The target is a response regulator from Ktedonobacterales bacterium.

Target sequence: MSNTPTVPLPQSILIIDDDPDLIETLADSLELVGHFRVVRASDGRAGLEAAVAQRPDCVVVDVRMPHLNGMQFVRAMRGDAATAHIPIIMLSALIQDRDVQLGFLSGADAYLRKPVRIHELLAAIQSALRVTQEQRVQALVRLSERED

Starting minibinder sequence: RKLDFSDQELEALAQTAVSHFTAAAMFREYAEEVGEGSEDYEEYRDFYEEAYDAGRAIIRKAKRVLTPDSLERFRRILESVAEDMNIEVDFDR

Computed backbone of the complex, before any changes:
Amino acid sequence: MSNTPTVPLPQSILIIDDDPDLIETLADSLELVGHFRVVRASDGRAGLEAAVAQRPDCVVVDVRMPHLNGMQFVRAMRGDAATAHIPIIMLSALIQDRDVQLGFLSGADAYLRKPVRIHELLAAIQSALRVTQEQRVQALVRLSERED
Amino acid sequence: RKLDFSDQELEALAQTAVSHFTAAAMFREYAEEVGEGSEDYEEYRDFYEEAYDAGRAIIRKAKRVLTPDSLERFRRILESVAEDMNIEVDFDR
């Protein structure tokens, strides 16, 4: 049973942020250090289109984006069967914004604070790739089944 | 009737708990920033408590239902995930 590709394609990460310098800095680090293939999107709409078209293994998305913010992005991803299981890491700044507080309860898989440290980002992505949302739900259900 | 969990299942629990603690830390910082006199303080504090309690609930349930071996592995995996995310978690508390 070893006739499948012995060197799998790099896992793909979709980065969605409207700051082009940040996108390139993170993408370079993820490609060089993390050995990922990186897909880039500059806003939430383009990110949703890319997620559906390319089915990345993980998405990194900024909470604050014009027009379609990260919260709206997460809800759209979870509402589409094609993308509902893709892990999502949200990048958040510490600023007062009432809309942001609702985003933290939206069901993203992880949250990282800006400024983004590449080590923390790599760790979050690697953890999310090891455990799918379905596996998280299954583990929680199993944990709840028993009782003494 | 204790449950034996695989490392993958334990990591799933750990990631979920750390995500809740990360959210709790963010809400605590927001509450501190606006201060007790702000109209938003109580709302941020409520979000903090909800998130913190969700993370603690996972740990409490694990302590109650996991075999000793699975629980020890869970503790180590949880500490590793928390360290990678730069979040403090008190397993014993």

All structures and binding outcomes here are computed predictions, not measurements.

The first trial makes p.Ala23Leu in helix 1 of the starting binder, which has no reliable pose from which to read contacts. Is the variant predicted to be a poorer binder?

No, it is predicted to be a better one, and it becomes the parent sequence, the best design so far on which trials build. Leu23 only grazes target Tyr111. A larger hydrophobic side chain may help seat the helix, though so light a contact explains little.

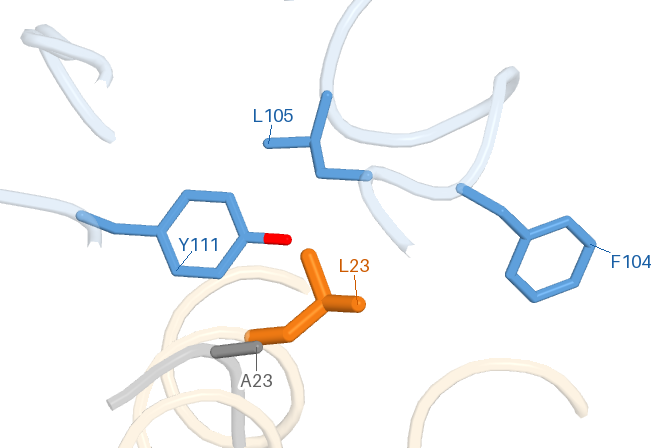
The p.Ala23Leu site with target Phe104, Leu105 and Tyr111; in close-ups the old side chain is gray, the new one orange and target residues blue. Only one of the repeated predictions is pictured each time, with dashes for its possible hydrogen bonds; the text counts only contacts that most of the models share.

Binder Phe5, in the opening loop, rests against target Arg142 and Leu143, while binder Glu9 forms a salt bridge with that arginine. Does p.Phe5Tyr/p.Glu9Gln leave affinity intact?

No, predicted affinity drops, and the parent sequence stays. Tyr5 keeps the packing and adds hydrogen bonds to the target backbone, but neutral Gln9 offers Arg142 only a hydrogen bond, and binder Asp4 loses its backbone bond to it. The lost charge pairing is a plausible cause, though neither replacement is tested alone.

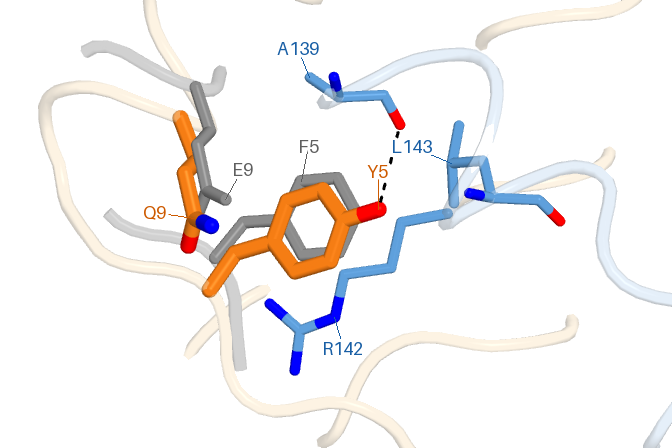
The p.Phe5Tyr/p.Glu9Gln sites with target Ala139, Arg142 and Leu143.

In binder helix 1, Ala12 lies against target Arg136 and Phe27 against target Phe104; in helix 2, Asp40 pairs with target Arg98. Does p.Ala12Arg/p.Phe27Asn/p.Asp40Tyr strengthen or weaken the complex?

It greatly weakens the modelled complex and is discarded. The binder can no longer be placed reliably. A bulky positive residue beside Arg136, the loss of aromatic packing and the removal of a salt bridge could each contribute.

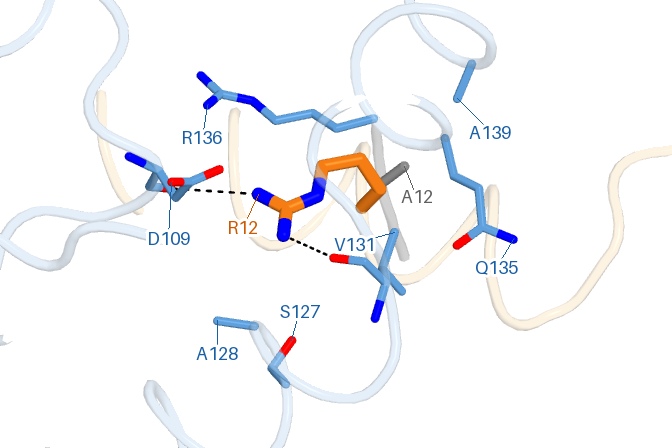
The p.Ala12Arg site with nearby target residues, including Val131, Gln135, Arg136 and Ala139.

Leu3, in the binder's opening loop, leans on target Arg146. Is the p.Leu3Glu variant a poorer binder than the parent sequence?

No, it is predicted to be about equivalent, and it is not adopted. Glu3 forms a salt bridge with target Arg142, and another appears between binder Glu43 and target Arg98. These exposed charge pairs may merely offset the lost packing.

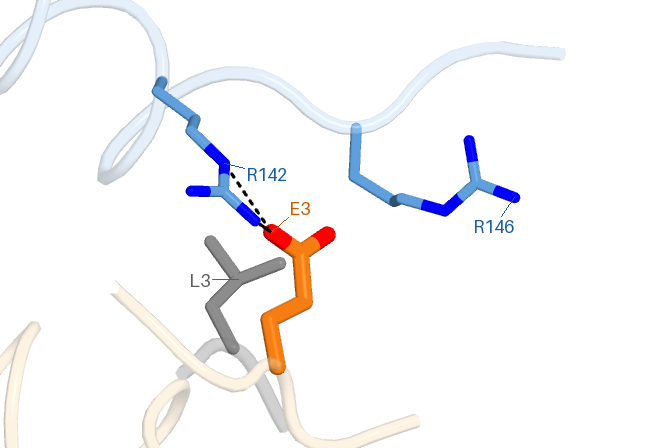
The p.Leu3Glu site with target Arg142 and Arg146.

Binder Glu11, in helix 1, touches target Val131 and forms a salt bridge with Arg130. Binder Lys61, in helix 2, meets target Leu143, hydrogen-bonds to Ser144 and pairs with Glu147. Does affinity survive p.Glu11Lys/p.Lys61Asn?

No, predicted affinity falls sharply, and the parent sequence stands. No dependable pose remains. Lys11 would bring a positive charge toward an arginine, and the short, neutral Asn61 cannot keep a salt bridge. Either change, or both, may be responsible.

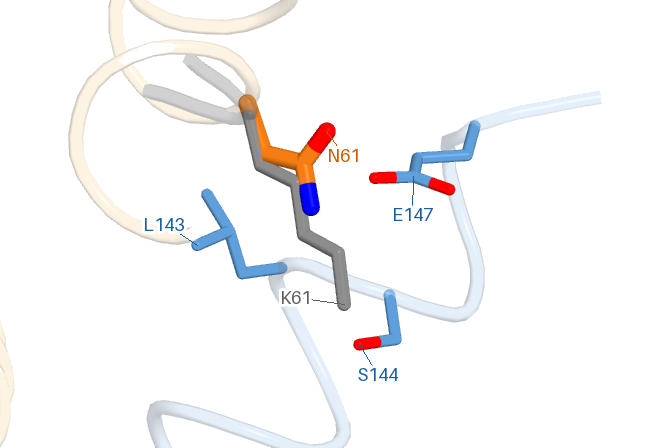
The p.Lys61Asn site, with the variant laid onto the earlier design's pose, beside target Leu143, Ser144 and Glu147.

This trial changes only binder Ala12, whose small side chain sits against target Arg136. Does p.Ala12Met strengthen or weaken the complex?

It severely weakens the predicted complex and is rejected. Again the binder finds no convincing placement. Methionine is uncharged, so size is the simplest explanation that also fits the earlier arginine variant: the helix probably lies too close to the target here to admit a long side chain.

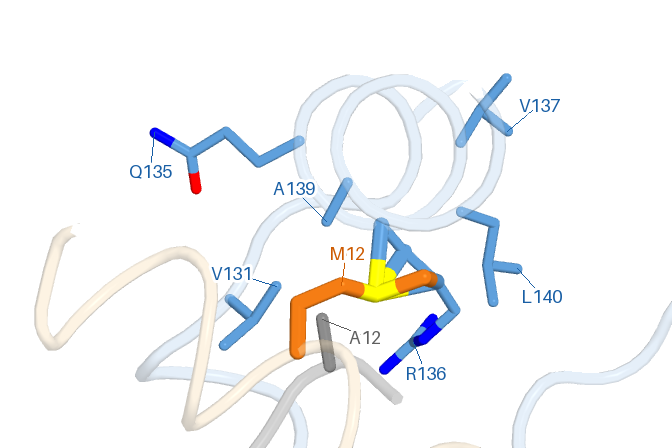
The p.Ala12Met site with target residues including Val131, Arg136, Ala139 and Leu140.

The ring of binder Phe5 contacts both Arg142 and Leu143 of the target. Is the p.Phe5Leu variant a poorer binder?

No, its computed binding is about the same, and Phe5 stays. Leu5 keeps the Arg142 contact but misses Leu143, while other contacts shift, with binder Leu3 now also reaching Arg142. An aromatic ring appears dispensable when another hydrophobic group takes its place.

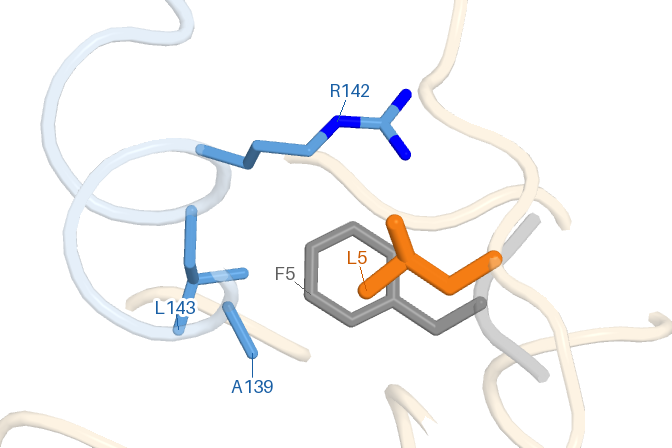
The p.Phe5Leu site with target Ala139, Arg142 and Leu143.

Met26, in binder helix 1, just brushes target Ser92. Does p.Met26Ile leave affinity intact?

Yes, predicted affinity is essentially intact, and the parent sequence is unchanged. Ile26 makes only glancing contact with target Ser92 and Tyr111. In this setting, neither side chain seems engaged enough for its shape to matter.

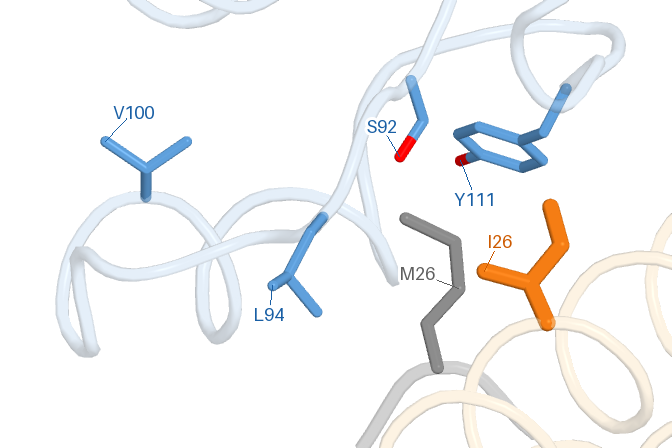
The p.Met26Ile site with target Ser92, Leu94, Val100 and Tyr111.

Binder Glu29, in helix 1, scarcely reaches target Arg113, and binder Tyr44, in helix 2, has no consistent partner. Does p.Glu29Asp/p.Tyr44Phe strengthen or weaken the complex?

It strengthens the modelled complex, and both replacements enter the parent sequence. Asp29 forms a salt bridge with Arg113, and Phe44 settles against target Arg98. The shorter acid may position its charge better, and a ring without a hydroxyl is easier to bury, but their contributions cannot be separated.

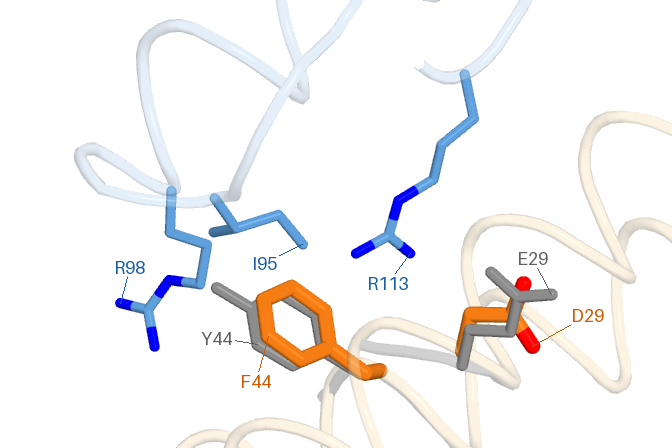
The p.Glu29Asp/p.Tyr44Phe sites, with the old binder laid onto the new pose, beside target Ile95, Arg98 and Arg113.

Ala62, in binder helix 2, lightly touches target Leu143. Is the p.Ala62Arg variant a poorer binder than the parent sequence?

Yes, it is predicted to be poorer, so Ala62 remains. Arg62 finds no lasting target contact. Binder Asp4 loses its backbone bond to target Arg142, and binder Phe44 leaves target Arg98. A long, charged side chain near a leucine may disturb the fit while offering nothing in return.

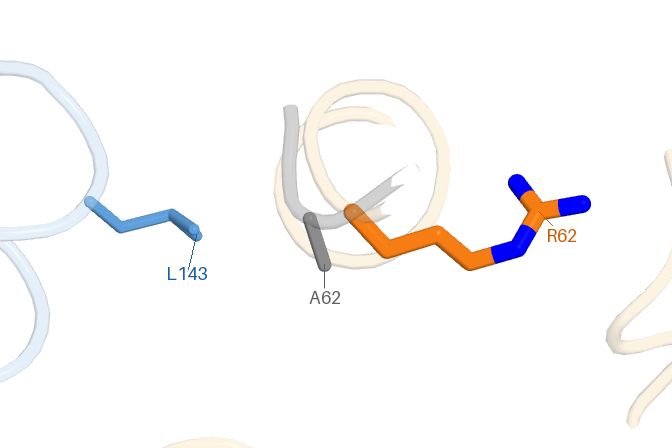
The p.Ala62Arg site with target Leu143.

The binder's terminal Arg1 has no stable contact. In helix 1, Ser19 grazes target Asp109, and Met26 now rests on target Tyr111. Does p.Arg1Ser/p.Ser19Ile/p.Met26Ile leave affinity unchanged?

No, predicted affinity actually increases, and all three are carried forward. Ser1 makes a backbone hydrogen bond to target Arg146, Ile19 fits against target Asp109, Tyr111 and Arg136, and Ile26 meets target Phe104 and Arg113. Fuller packing at position 19 is an attractive explanation, since p.Met26Ile alone made little difference. That test used an earlier parent sequence, however, so the gain belongs to the combination.

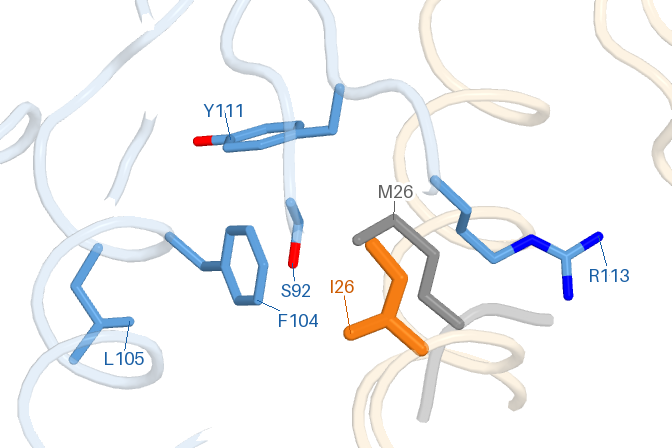
The p.Met26Ile site with target residues including Phe104, Tyr111 and Arg113.

Binder Leu3 contacts target Arg146, binder Ile19 spans target Asp109, Tyr111 and Arg136, and Ile58 in binder helix 2 meets target Leu140. Does p.Leu3Tyr/p.Ile19Leu/p.Ile58Leu strengthen or weaken the complex?

It weakens the predicted complex and is set aside. Tyr3 and Leu58 keep the same partners, but Leu19 retains only Tyr111, and binder Ser1 and Lys61 lose hydrogen bonds to target Arg146. Isoleucine branches closer to the backbone than leucine and may fit position 19 better, although the other replacements could share the blame.

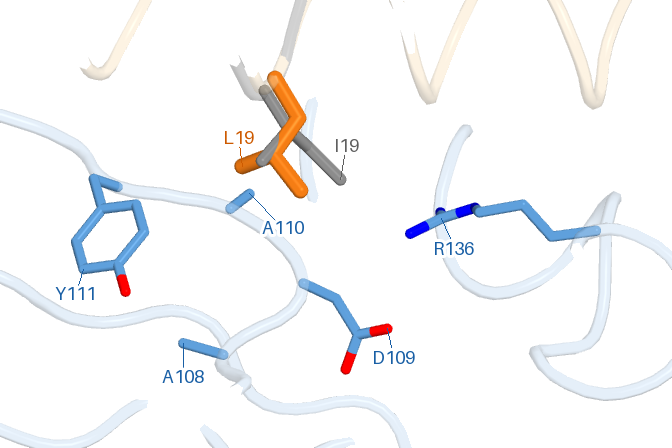
The p.Ile19Leu site with target residues including Asp109, Tyr111 and Arg136.

Glu43, in binder helix 2, forms a salt bridge with target Arg98, and Asp84, in binder helix 3, lies against target Ala123. Is the p.Glu43Asp/p.Asp84Ser variant a poorer binder?

No, it is expected to bind about equally well, and the parent sequence is retained. Asp43 hardly reaches Arg98, and Ser84 only skims target Glu120 and Ala123. Both original contacts fade at little cost, suggesting that they bear little of the load.

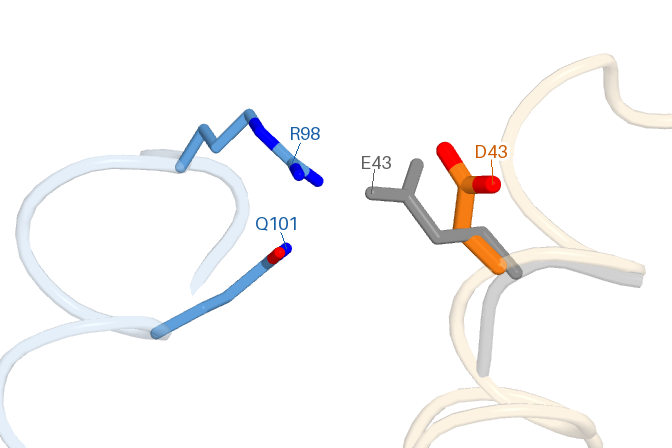
The p.Glu43Asp site with target Arg98 and Gln101.

Binder Ala62 still makes only faint contact with target Leu143. Does p.Ala62Leu leave affinity intact?

No, computed affinity drops, and the replacement is not kept. Leu62 does press against Leu143, but binder Val65 and Leu66 both lose their hold on it. Since arginine also fares worse here, bulk is the likely problem: even a well-matched hydrophobic group can displace its neighbours.

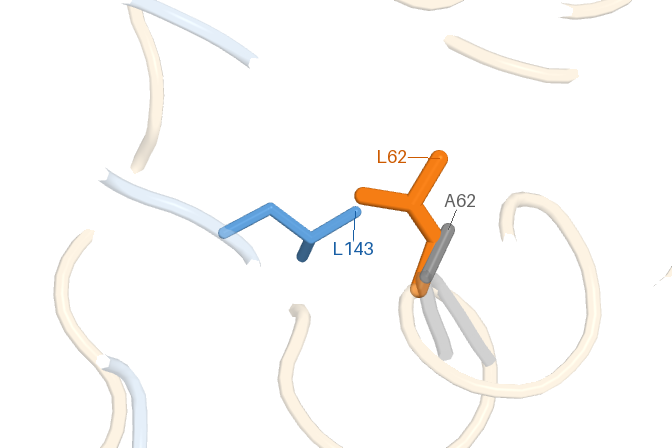
The p.Ala62Leu site with target Leu143.

Binder Leu23 now sits against the rings of target Phe104 and Tyr111. Does p.Leu23Asp strengthen or weaken the complex?

It weakens the modelled complex by a wide margin, so Leu23 stays. Asp23 still touches Phe104 but loses Tyr111, and binder Phe27 also parts from Phe104. Stripping water from a charge to place it on an aromatic patch is probably costly. Together with the first trial, this suggests that the position needs both hydrophobicity and reach.

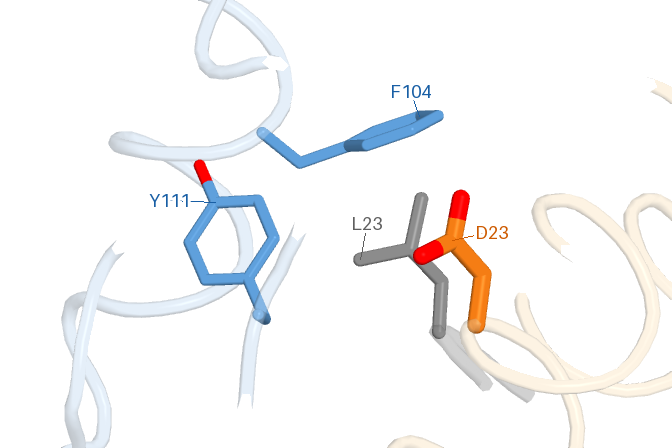
The p.Leu23Asp site with target Phe104 and Tyr111.

Val81, in binder helix 3, makes no regular contact with the target. Is the p.Val81Lys variant a poorer binder?

No, it is predicted to be a better binder and becomes the parent sequence. Lys81 hydrogen-bonds to target Ser127. Binder Gln15 also shifts, giving up target Val131 and the Ser127 backbone while gaining packing against target Arg136. Lysine probably helps by carrying a polar tip across a gap that valine cannot span.

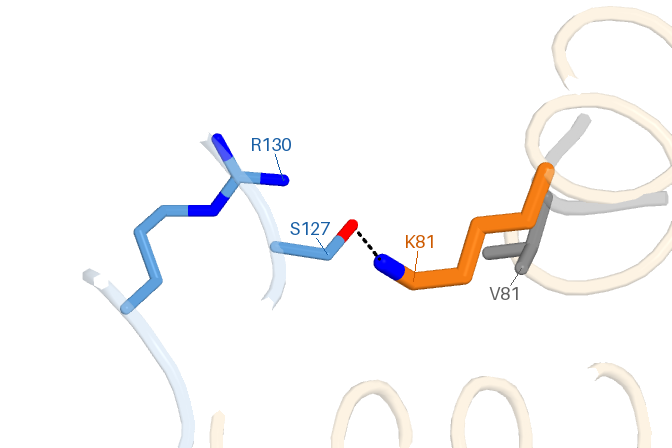
The p.Val81Lys site with target Ser127 and Arg130.

Binder Leu3 rests on target Arg146, while Ala25, in binder helix 1, only brushes target Arg113. Does p.Leu3Ile/p.Ala25Glu leave affinity intact?

Yes, predicted affinity is about the same, and neither replacement is adopted. Ile3 keeps the Arg146 contact and Glu25 forms a salt bridge with Arg113, but binder Gln15 loses a hydrogen bond to target Ser127. The changes may cancel, or a second acid may add little where binder Asp29 already pairs with the arginine.

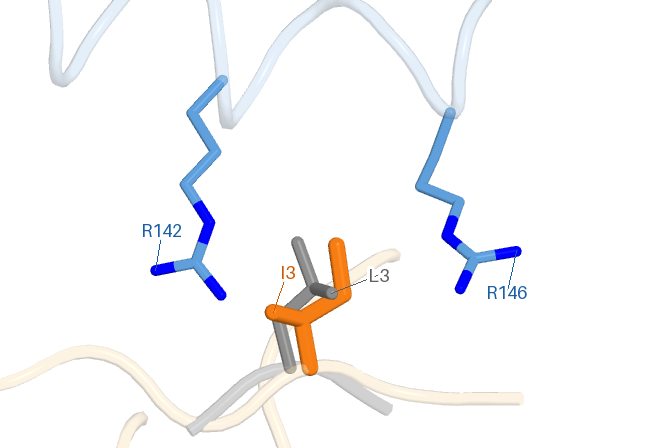
The p.Leu3Ile site with target Arg142 and Arg146.

The best design overall carries p.Arg1Ser/p.Ser19Ile/p.Ala23Leu/p.Met26Ile/p.Glu29Asp/p.Tyr44Phe/p.Val81Lys. It is predicted to bind far better than the starting design, with a confidently modelled interface.

Final sequence: SKLDFSDQELEALAQTAVIHFTLAAIFRDYAEEVGEGSEDYEEFRDFYEEAYDAGRAIIRKAKRVLTPDSLERFRRILESKAEDMNIEVDFDR

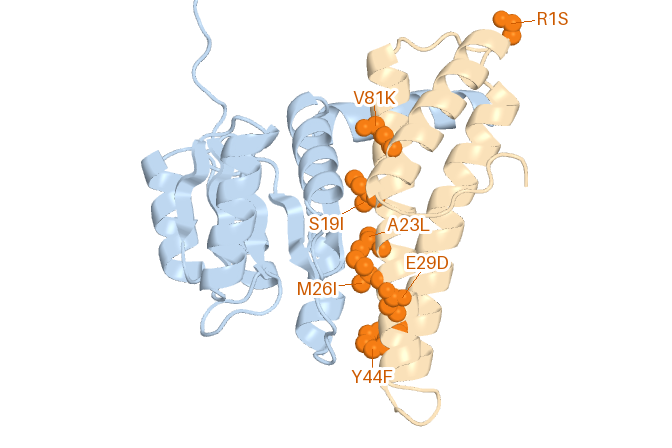
The whole final complex, with the target pale blue, the binder pale orange and side chains that differ from the start as orange spheres.

Against this target, the predictions favor a hydrophobic face on binder helix 1 covering target Phe104 and Tyr111. Leucine at binder position 23 has the most direct support. Ile19 and Phe27 extend that face, and Ile26 lies against target Arg113, though the case for these rests on contacts and combined replacements. The same holds for binder Phe44, which ends up against target Gln101.

Around this face, the predictions favor complementary polar groups: binder acids at 9, 11 and 29 for target Arg142, Arg130 and Arg113 respectively, binder Lys61 for target Ser144 and Glu147, and binder Lys81 for target Ser127. Of these, only Lys81 is tested alone. Binder positions 3, 43 and 84 are more forgiving, and position 5 accepts leucine as well as phenylalanine.

The predictions also favor keeping alanine at binder positions 12 and 62. They disfavor bulk at either site, especially 12, an acid at 23, and combinations that remove the charge pairs at 9, or at 11 and 61. A new contact does not by itself improve predicted binding, particularly when neighbouring contacts are lost in exchange.